# Swapping residues in a minibinder against acireductone dioxygenase

The surface this binder covers is an exposed β-strand edge lined with tryptophans and arginines, together with neighbouring strands and a stretch near the N-terminus. It belongs to the Fe(2+)-requiring acireductone dioxygenase from Polyangium, and the sequence shown may be one domain of that protein.

Target sequence: MSPSERVCSPDELRAEGIIAEAFDPRSMQPLVERIRAELGFTKQDEVRLSVANPRDEATIAREIDEHLHLTAEVRLFLEGEGVYDVRATDERWVRIWVGPGDALLIPEKRYHRFLPSANVLLRYLQPYAERGSLTPLYRASSEETRAG

Starting 80-residue minibinder: MTRREAQREIAKALAELAEREGLPIEEVAVAPDGQLVAIFPKGVEPKDDPLQIPEIARLLVEGKLSVENLKARIREVFSQ

Predicted complex (target, then binder):
């Protein structure tokens, strides 16, 4: 079995702590409720972004810069497309294409970035634990050394 | 075709190109729920514009790119 023919299974992504699942946006409420209960996430936002919109430039810049969060990150994509780049535990990049009807969980403290498509509006639902719980901790900044 | 079908066609094309032409991709897979996944070798930063693979899938879905021409389009992405 060659590496180029390998089919990713849920168990293999789960071994890295990553969960990628399909859902139907027309009937997503039970899934959202289960996620919030299972993870203890009491909040949620509906986020709308466009790479082409100057008002979103700062937010997009934060998304594409490699970072981690101290809680898991969950997104349920409703419109638009993009890729997630997630560090495997051995530091290889894992790239996951996401679009409408994809739910993705990135485990806590896992470096990642999200690169949205430039030519579409992006819309997703993001449950989370509490305000500030998804404050990004950037890899470049955290690895910087001021004194030798 | 559907987005899932496009993802499967892209996975096949990437896997073939990685194996036969040495693209810097260690593994290409389709997750059980249909998401396209690529694993890059240790130390390799993904070099393609991250938007190009989603764009290729959209073109397949919209019928603006045929499966017949898919590998040629992917080669263009990686030759840049």
């Amino acid at each position: 079995m060659s590496p180029s023919e390998r089919v990713c299974s849920p168990d293999e992504l789960r071994a890295e702590g990553i969960i990628a699942e399909a859902f139907d946006p027309r009937s997503m409420q039970p899934l959202v409720e289960r996620i919030r209960a299972e993870l203890g996430f009491t909040k949620q936002d509906e986020v709308r972004l466009s790479v082409a919109n100057p008002r979103d430039e700062a937010t997009i810049a934060r998304e594409i810069d490699e970072h981690l969060h101290l809680t898991a990150e969950v997104r349920l994509f409703l419109e638009g497309e993009g890729v997630y780049d997630v560090r495997a535990t051995d530091e290889r990049w894992v790239r996951i294409w996401v679009g409408p009807g994809d739910a993705l969980l990135i485990p806590e403290k896992r470096y990642h970035r999200f690169l949205p498509s430039a030519n579409v509006l992006l819309r997703y639902l993001q449950p989370y634990a509490e305000r500030g719980s998804l404050t990004p901790l950037y890899r470049a900044s955290s690895e910087e050394t001021r004194a030798g | 075709m559907t987005r899932r079908e496009a993802q499967r066609e892209i996975a096949k094309a990437l896997a073939e190109l990685a194996e036969r032409e040495g693209l810097p991709i260690e593994e290409v897979a389709v997750a059980p729920d249909g998401q396209l996944v690529a694993i890059f070798p240790k130390g390799v930063e993904p070099k393609d514009d991250p938007l190009q693979i989603p764009e290729i899938a959209r073109l397949l879905v919209e019928g603006k790119l045929s499966v017949e021409n898919l590998k040629a389009r992917i080669r263009e992405v990686f030759s840049q």

The binder's second strand pairs with the target strand bearing W93, R95 and W97. Its first strand lies by target R6 and C8, while a loop and its second helix cover the area around target V83. Every gain, loss or tie described here is a computed estimate rather than a measurement. Each design is compared with the parent sequence, meaning the best one so far, and swaps always refer to binder residues.

## Design 1: E27K and P50N

With E27K and P50N, the design is expected to be a weaker binder. Reversing the charge at position 27, in the first strand, trades a salt bridge with target R6 for one with target E12. In the second helix, asparagine gives up proline's nonpolar contact with target V83 and L115. New backbone hydrogen bonds to target R6 apparently fail to compensate, and either swap could be responsible.

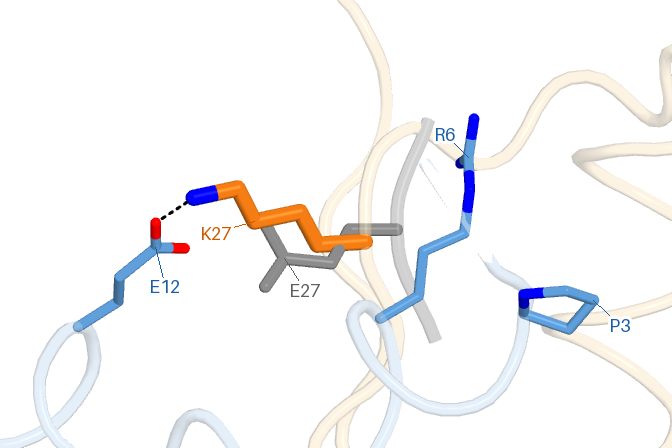
E27K near target R6 and E12, with the old side chain gray, the new one orange and target residues blue. Dashes in these pictures mark polar contacts in a single prediction; only those that persist from model to model count as bonds in the text.

## Design 2: Q35N and L51F

Q35N plus L51F is far inferior by the score. The shorter amide in the second strand still hydrogen-bonds to target D102, but no longer rests against it or target A20. Phenylalanine in the second helix loses leucine's contact with target S117 and A118. Binder D33 also lets go of target E21 and the A22 backbone, suggesting a loosened fit at both ends of the site.

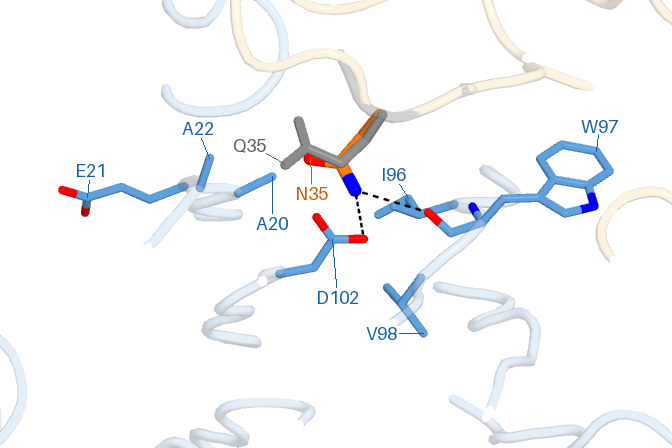
Q35N beside target A20, W97 and D102.

## Design 3: A15T and A57P

A15T and A57P give what is expected to be a much weaker binder. Neither helical alanine has a steady target contact, and the variant cannot be placed reliably on the target. Proline interrupts helical hydrogen bonding and β-branched threonine suits helices poorly, so damage to the binder's fold is plausible.

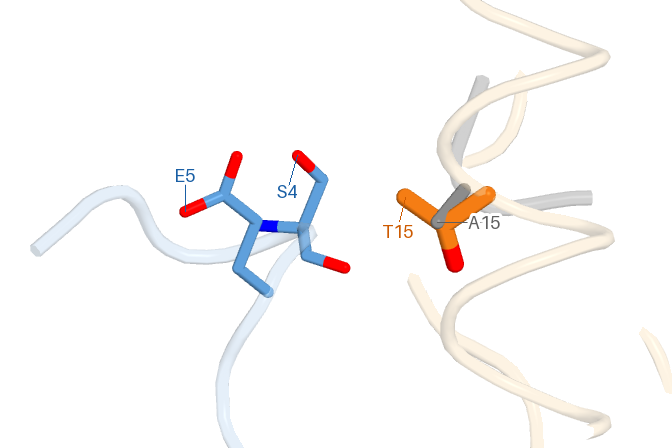
A15T near target S4 and E5, with the variant laid onto the parent sequence's pose.

## Design 4: A31Q and P41N

The score is essentially unchanged by A31Q and P41N. Glutamine in the first strand settles against target L13, which alanine only grazes, while loop position 41 stays at the fringe of target R92. The added contact brings no net benefit, so the starting design remains the parent sequence.

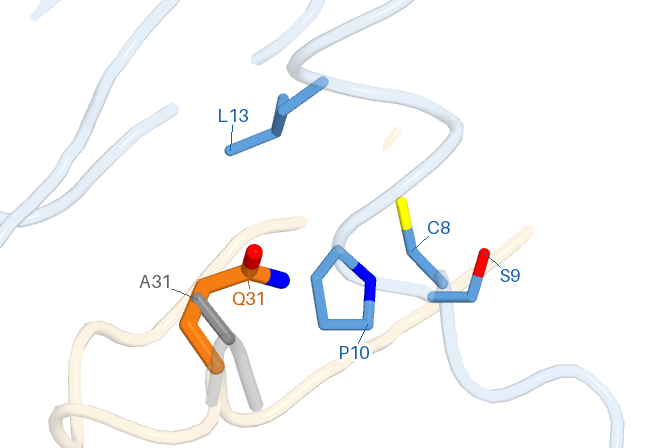
A31Q beside target C8, P10 and L13.

## Design 5: V30I and P54F

With V30I and P54F, the design is expected to be a stronger binder. In the second helix, phenylalanine keeps proline's contacts with target E81 and W97 and adds G82 and V83. Position 30, in the first strand, only skims the target before and after. The broad ring covering more surface beside the tryptophan is the likelier explanation, though neither swap is tested alone. Both enter the parent sequence.

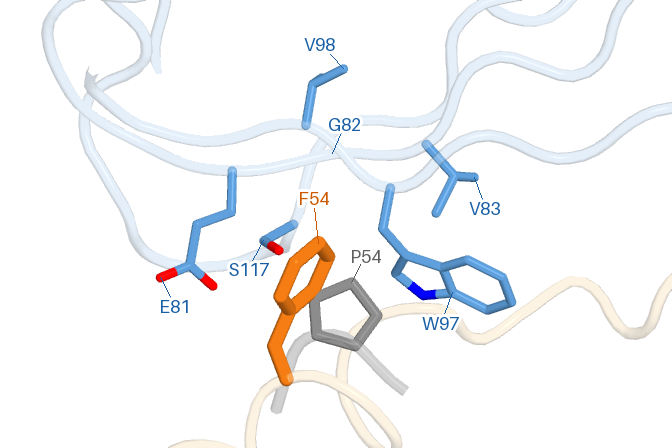
P54F among target E81, G82, V83 and W97.

## Design 6: F40E, K47P and P50F

The combination of F40E, K47P and P50F is far inferior by the score. Glutamate keeps the strand pairing with target W93 but loses phenylalanine's contact with target R95. An aromatic face can stack against arginine, and an opposite charge may be no substitute. Loop position 47 keeps its backbone hydrogen bond, while position 50 shifts from target V83 to R95. The cause may be shared.

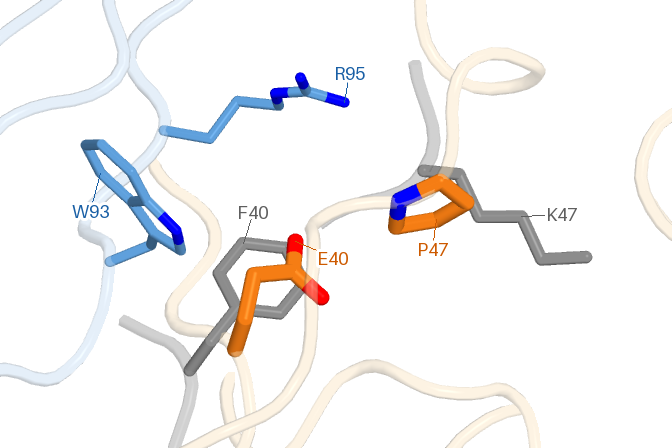
F40E and K47P beside target W93 and R95.

## Design 7: R4I, L36Y and P46D

R4I, L36Y and P46D are expected to make a much weaker binder. No reliable complex emerges, so only the old contacts offer clues. Binder R4, in the first helix, forms a salt bridge with target D102. Binder L36 pairs with and leans on target W97, and binder P46 covers target W93 and R95 from a loop. Disturbing any of these could matter.

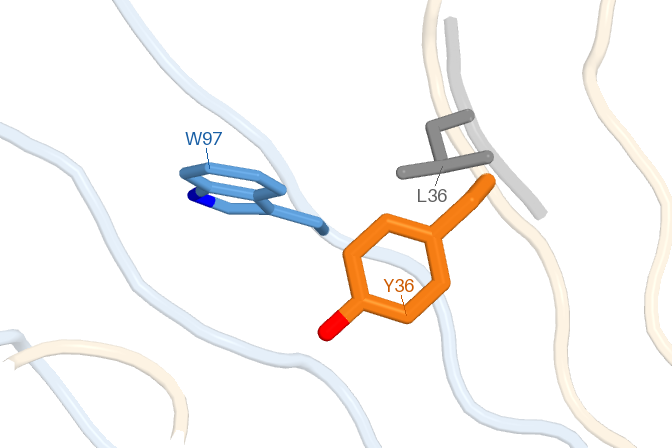
L36Y next to target W97.

## Design 8: L36Y and I53L

By the score, L36Y with I53L is far inferior, and again the binding arrangement is uncertain. Both original side chains touch target W97, one from the second strand and one from the second helix. Tyrosine may be too bulky for that shared space. Its presence in two such designs makes it the main suspect, without clearing I53L.

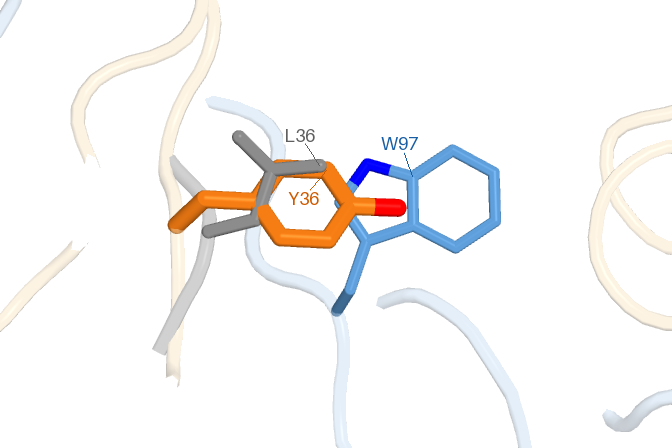
L36Y shown with target W97.

## Design 9: D33L and I53M

A much weaker binder is expected from D33L and I53M. In the loop between the strands, leucine still touches target E21 and A22 but cannot reproduce aspartate's hydrogen bond to the A22 backbone. Methionine remains against target W97, while binder F40 slips off the side chain of target W93. The missing hydrogen bond is a plausible cost, as is methionine's greater flexibility.

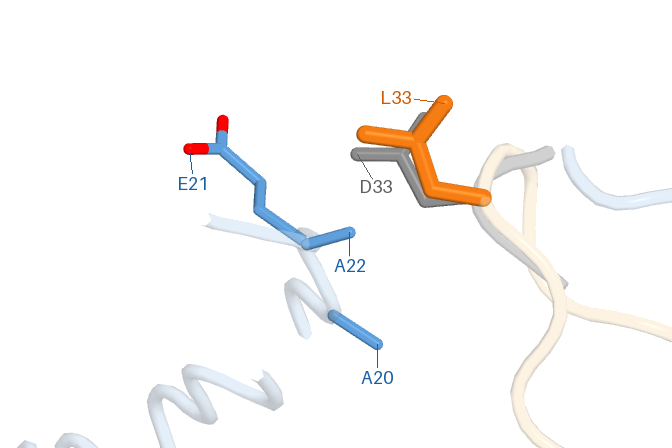
D33L beside target A20, E21 and A22.

## Design 10: Q7F, A29L and A31L

Together, Q7F, A29L and A31L are superior by the score. Binder L31 nestles against target P10 and L13, which alanine hardly reaches, and binder L29 keeps the contact with target C8. Position 7, in the first helix, still only brushes target W97. Filling the nonpolar patch probably helps, but salt bridges also rearrange elsewhere, so the credit cannot be assigned. All three swaps are carried forward.

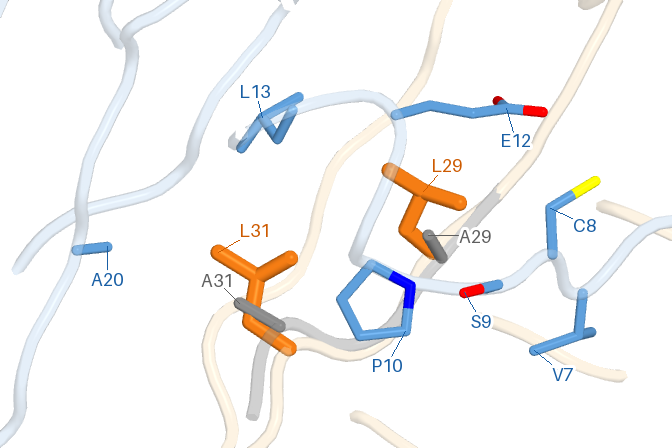
A29L and A31L near target C8, P10 and L13.

## Design 11: L29R, P32A and F40W

With L29R, P32A and F40W, predicted binding stays about level. Positions 29 and 32 give up their contacts with target C8 and P10, respectively. Tryptophan retains the backbone pairing with target W93 and lies against target R95, consistent with an aromatic ring being useful there. Gains and losses could be cancelling, and the parent sequence stays as it is.

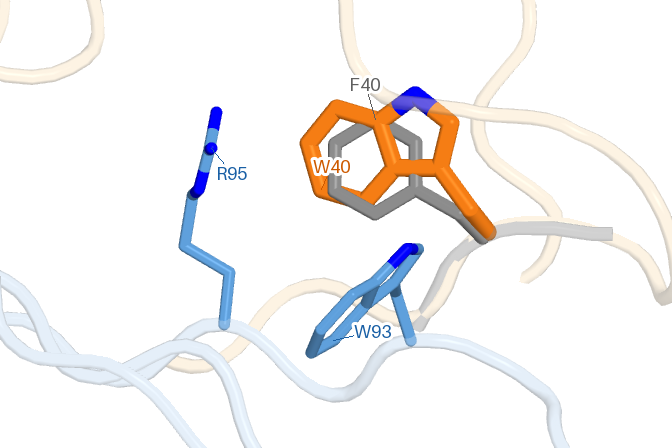
F40W beside target W93 and R95.

## Design 12: R20L, L29D and P32Y

The design carrying R20L, L29D and P32Y is far inferior by the score. Position 20, in the first helix, has no steady target contact either way. Aspartate only grazes target C8, and tyrosine loses proline's contact with target P10. Design 11 tolerates similar losses, so the new side chains may be the trouble: aspartate is a poor strand former, and tyrosine could distort the loop. Indeed, neighbouring binder D33 loses its hydrogen bond to target A22.

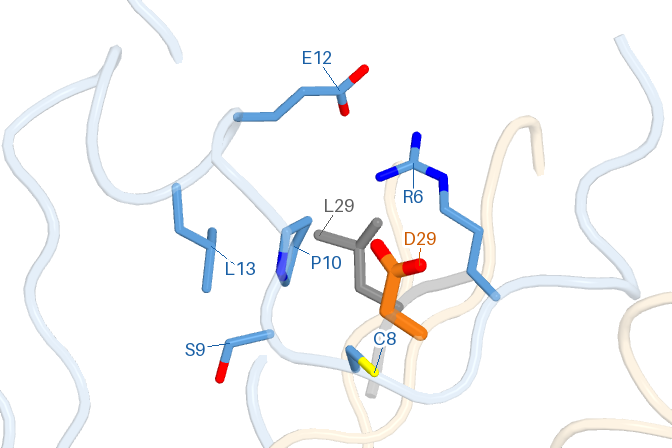
L29D near target R6, C8 and E12.

## Design 13: E16L and V37Q

E16L and V37Q yield an expected binder that is much weaker. Valine in the second strand touches both L13 and I96 of the target, whereas glutamine keeps only I96. Binder L31 also loses target L13, suggesting that the polar amide disrupts a hydrophobic cluster. Leucine in the first helix picks up target P3, evidently without rescuing the design.

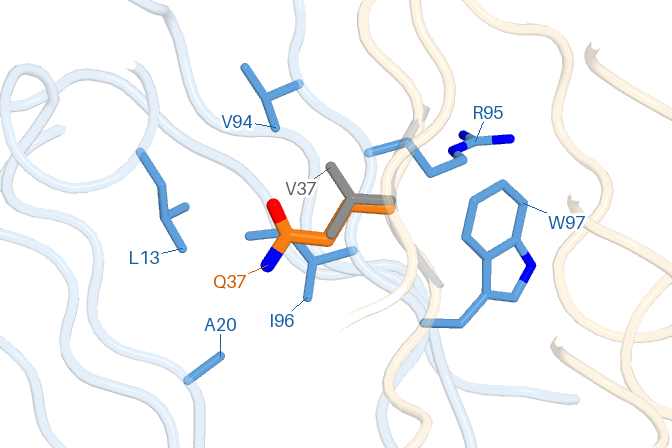
V37Q among target L13, A20 and I96.

## Design 14: E26F, K42E and P46L

By the score, E26F, K42E and P46L make an inferior design. Phenylalanine in the first strand replaces a salt bridge to target R92 with simple packing. In the loop, position 42 stays peripheral and leucine adds target D85 to proline's contacts, but binder E45 loses its bonds to target W93 and R113. The lost polar interactions may outweigh the extra packing.

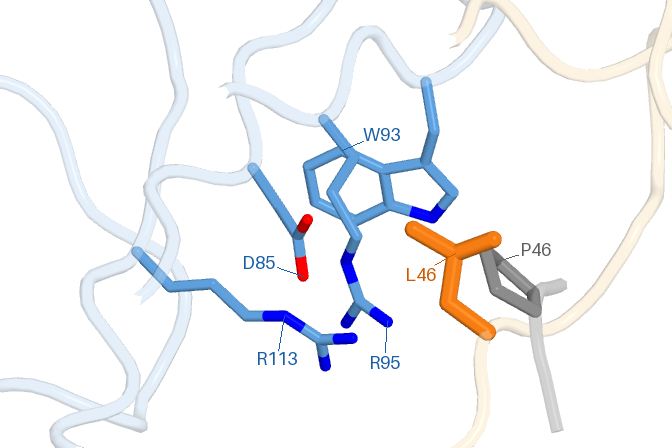
P46L among target D85, W93, R95 and R113.

## Design 15: E19K, V28F and I39T

A weaker binder is expected with E19K, V28F and I39T. The backbone at position 28 now pairs with target S4 instead of R6 and C8, suggesting that the large ring displaces this segment. Threonine in the second strand keeps target V94 but loses isoleucine's contact with target R92. Position 19, in the first helix, loses only a faint touch on target R6.

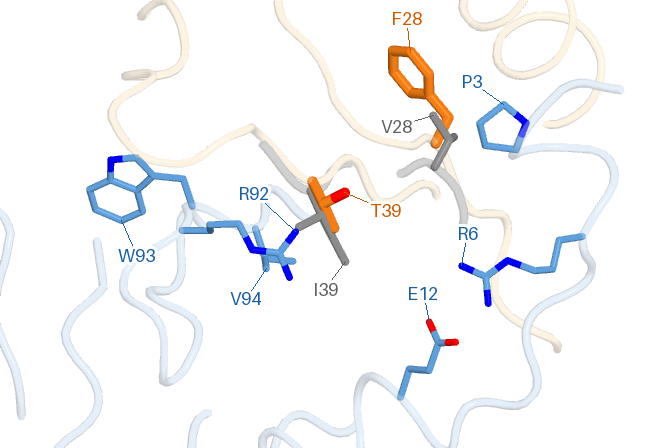
I39T and V28F with target R6, R92 and V94.

## Design 16: A18S, L36D and R58N

A18S, L36D and R58N leave the design far inferior by the score. Aspartate preserves both the pairing and the contact with target W97, but placing a charge against the indole probably carries a desolvation cost that leucine avoids. Asparagine also removes the second helix's salt bridge to target E81, and serine in the first helix loses a marginal contact with target R6.

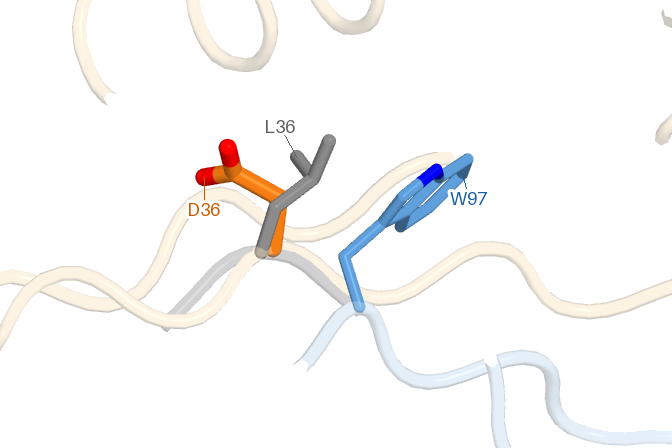
L36D next to target W97.

## Design 17: E19I and P50Q

E19I with P50Q roughly ties the parent sequence by the score, and neither is kept. Position 19 moves from brushing target R6 to brushing target P3. Glutamine loses proline's packing against target V83, R95 and W97, but hydrogen-bonds to R95 and retains the backbone bond to W97. That new polar contact may offset the loss.

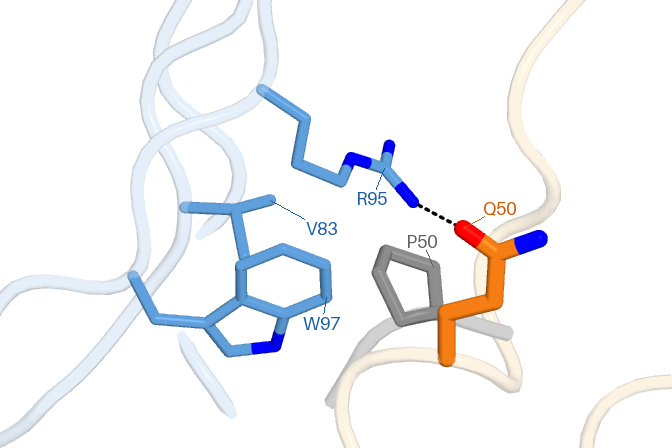
P50Q beside target V83, R95 and W97.

## What this target wants from a binder

The best overall is design 10, which carries Q7F, A29L, V30I, A31L and P54F and is expected to be a much stronger binder than the start.

Final sequence: MTRREAFREIAKALAELAEREGLPIEEVLILPDGQLVAIFPKGVEPKDDPLQIFEIARLLVEGKLSVENLKARIREVFSQ

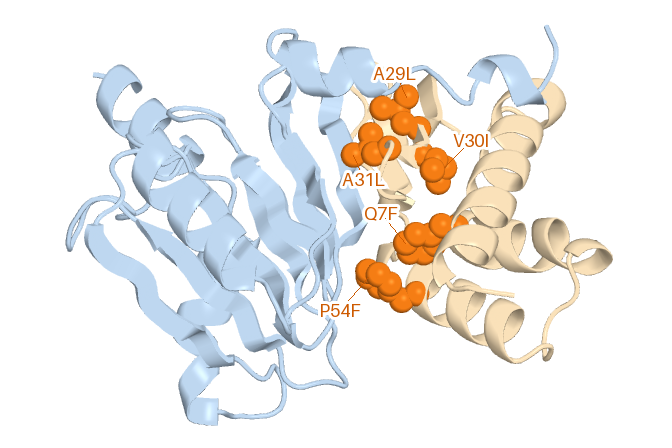
The final complex, with the target pale blue, the binder pale orange and side chains that differ from the start as orange spheres.

The predictions favor a confidently modelled interface built on backbone pairing: binder positions 36, 38 and 40 pair with target W97, R95 and W93, and binder V28 pairs with target R6 and C8. Nonpolar side chains surround this framework. Binder L36, I53 and F54 gather around target W97, binder L31 and V37 cover target L13, and an aromatic at binder position 40 lies against target R95.

Around the edges, the favored designs retain polar links from binder D33 to the target A22 backbone, Q35 to target D102, E26 to target R92, E45 to target R113 and R58 to target E81. Binder positions 29, 32 and 50 appear more forgiving, accepting arginine, alanine and glutamine in the combinations tried.

The predictions argue against tyrosine or aspartate at binder position 36, acidic residues at 29 and 40, glutamine at 37, a bulky ring at 28 and proline at helical position 57. Because every design combines swaps, each of these preferences remains an inference.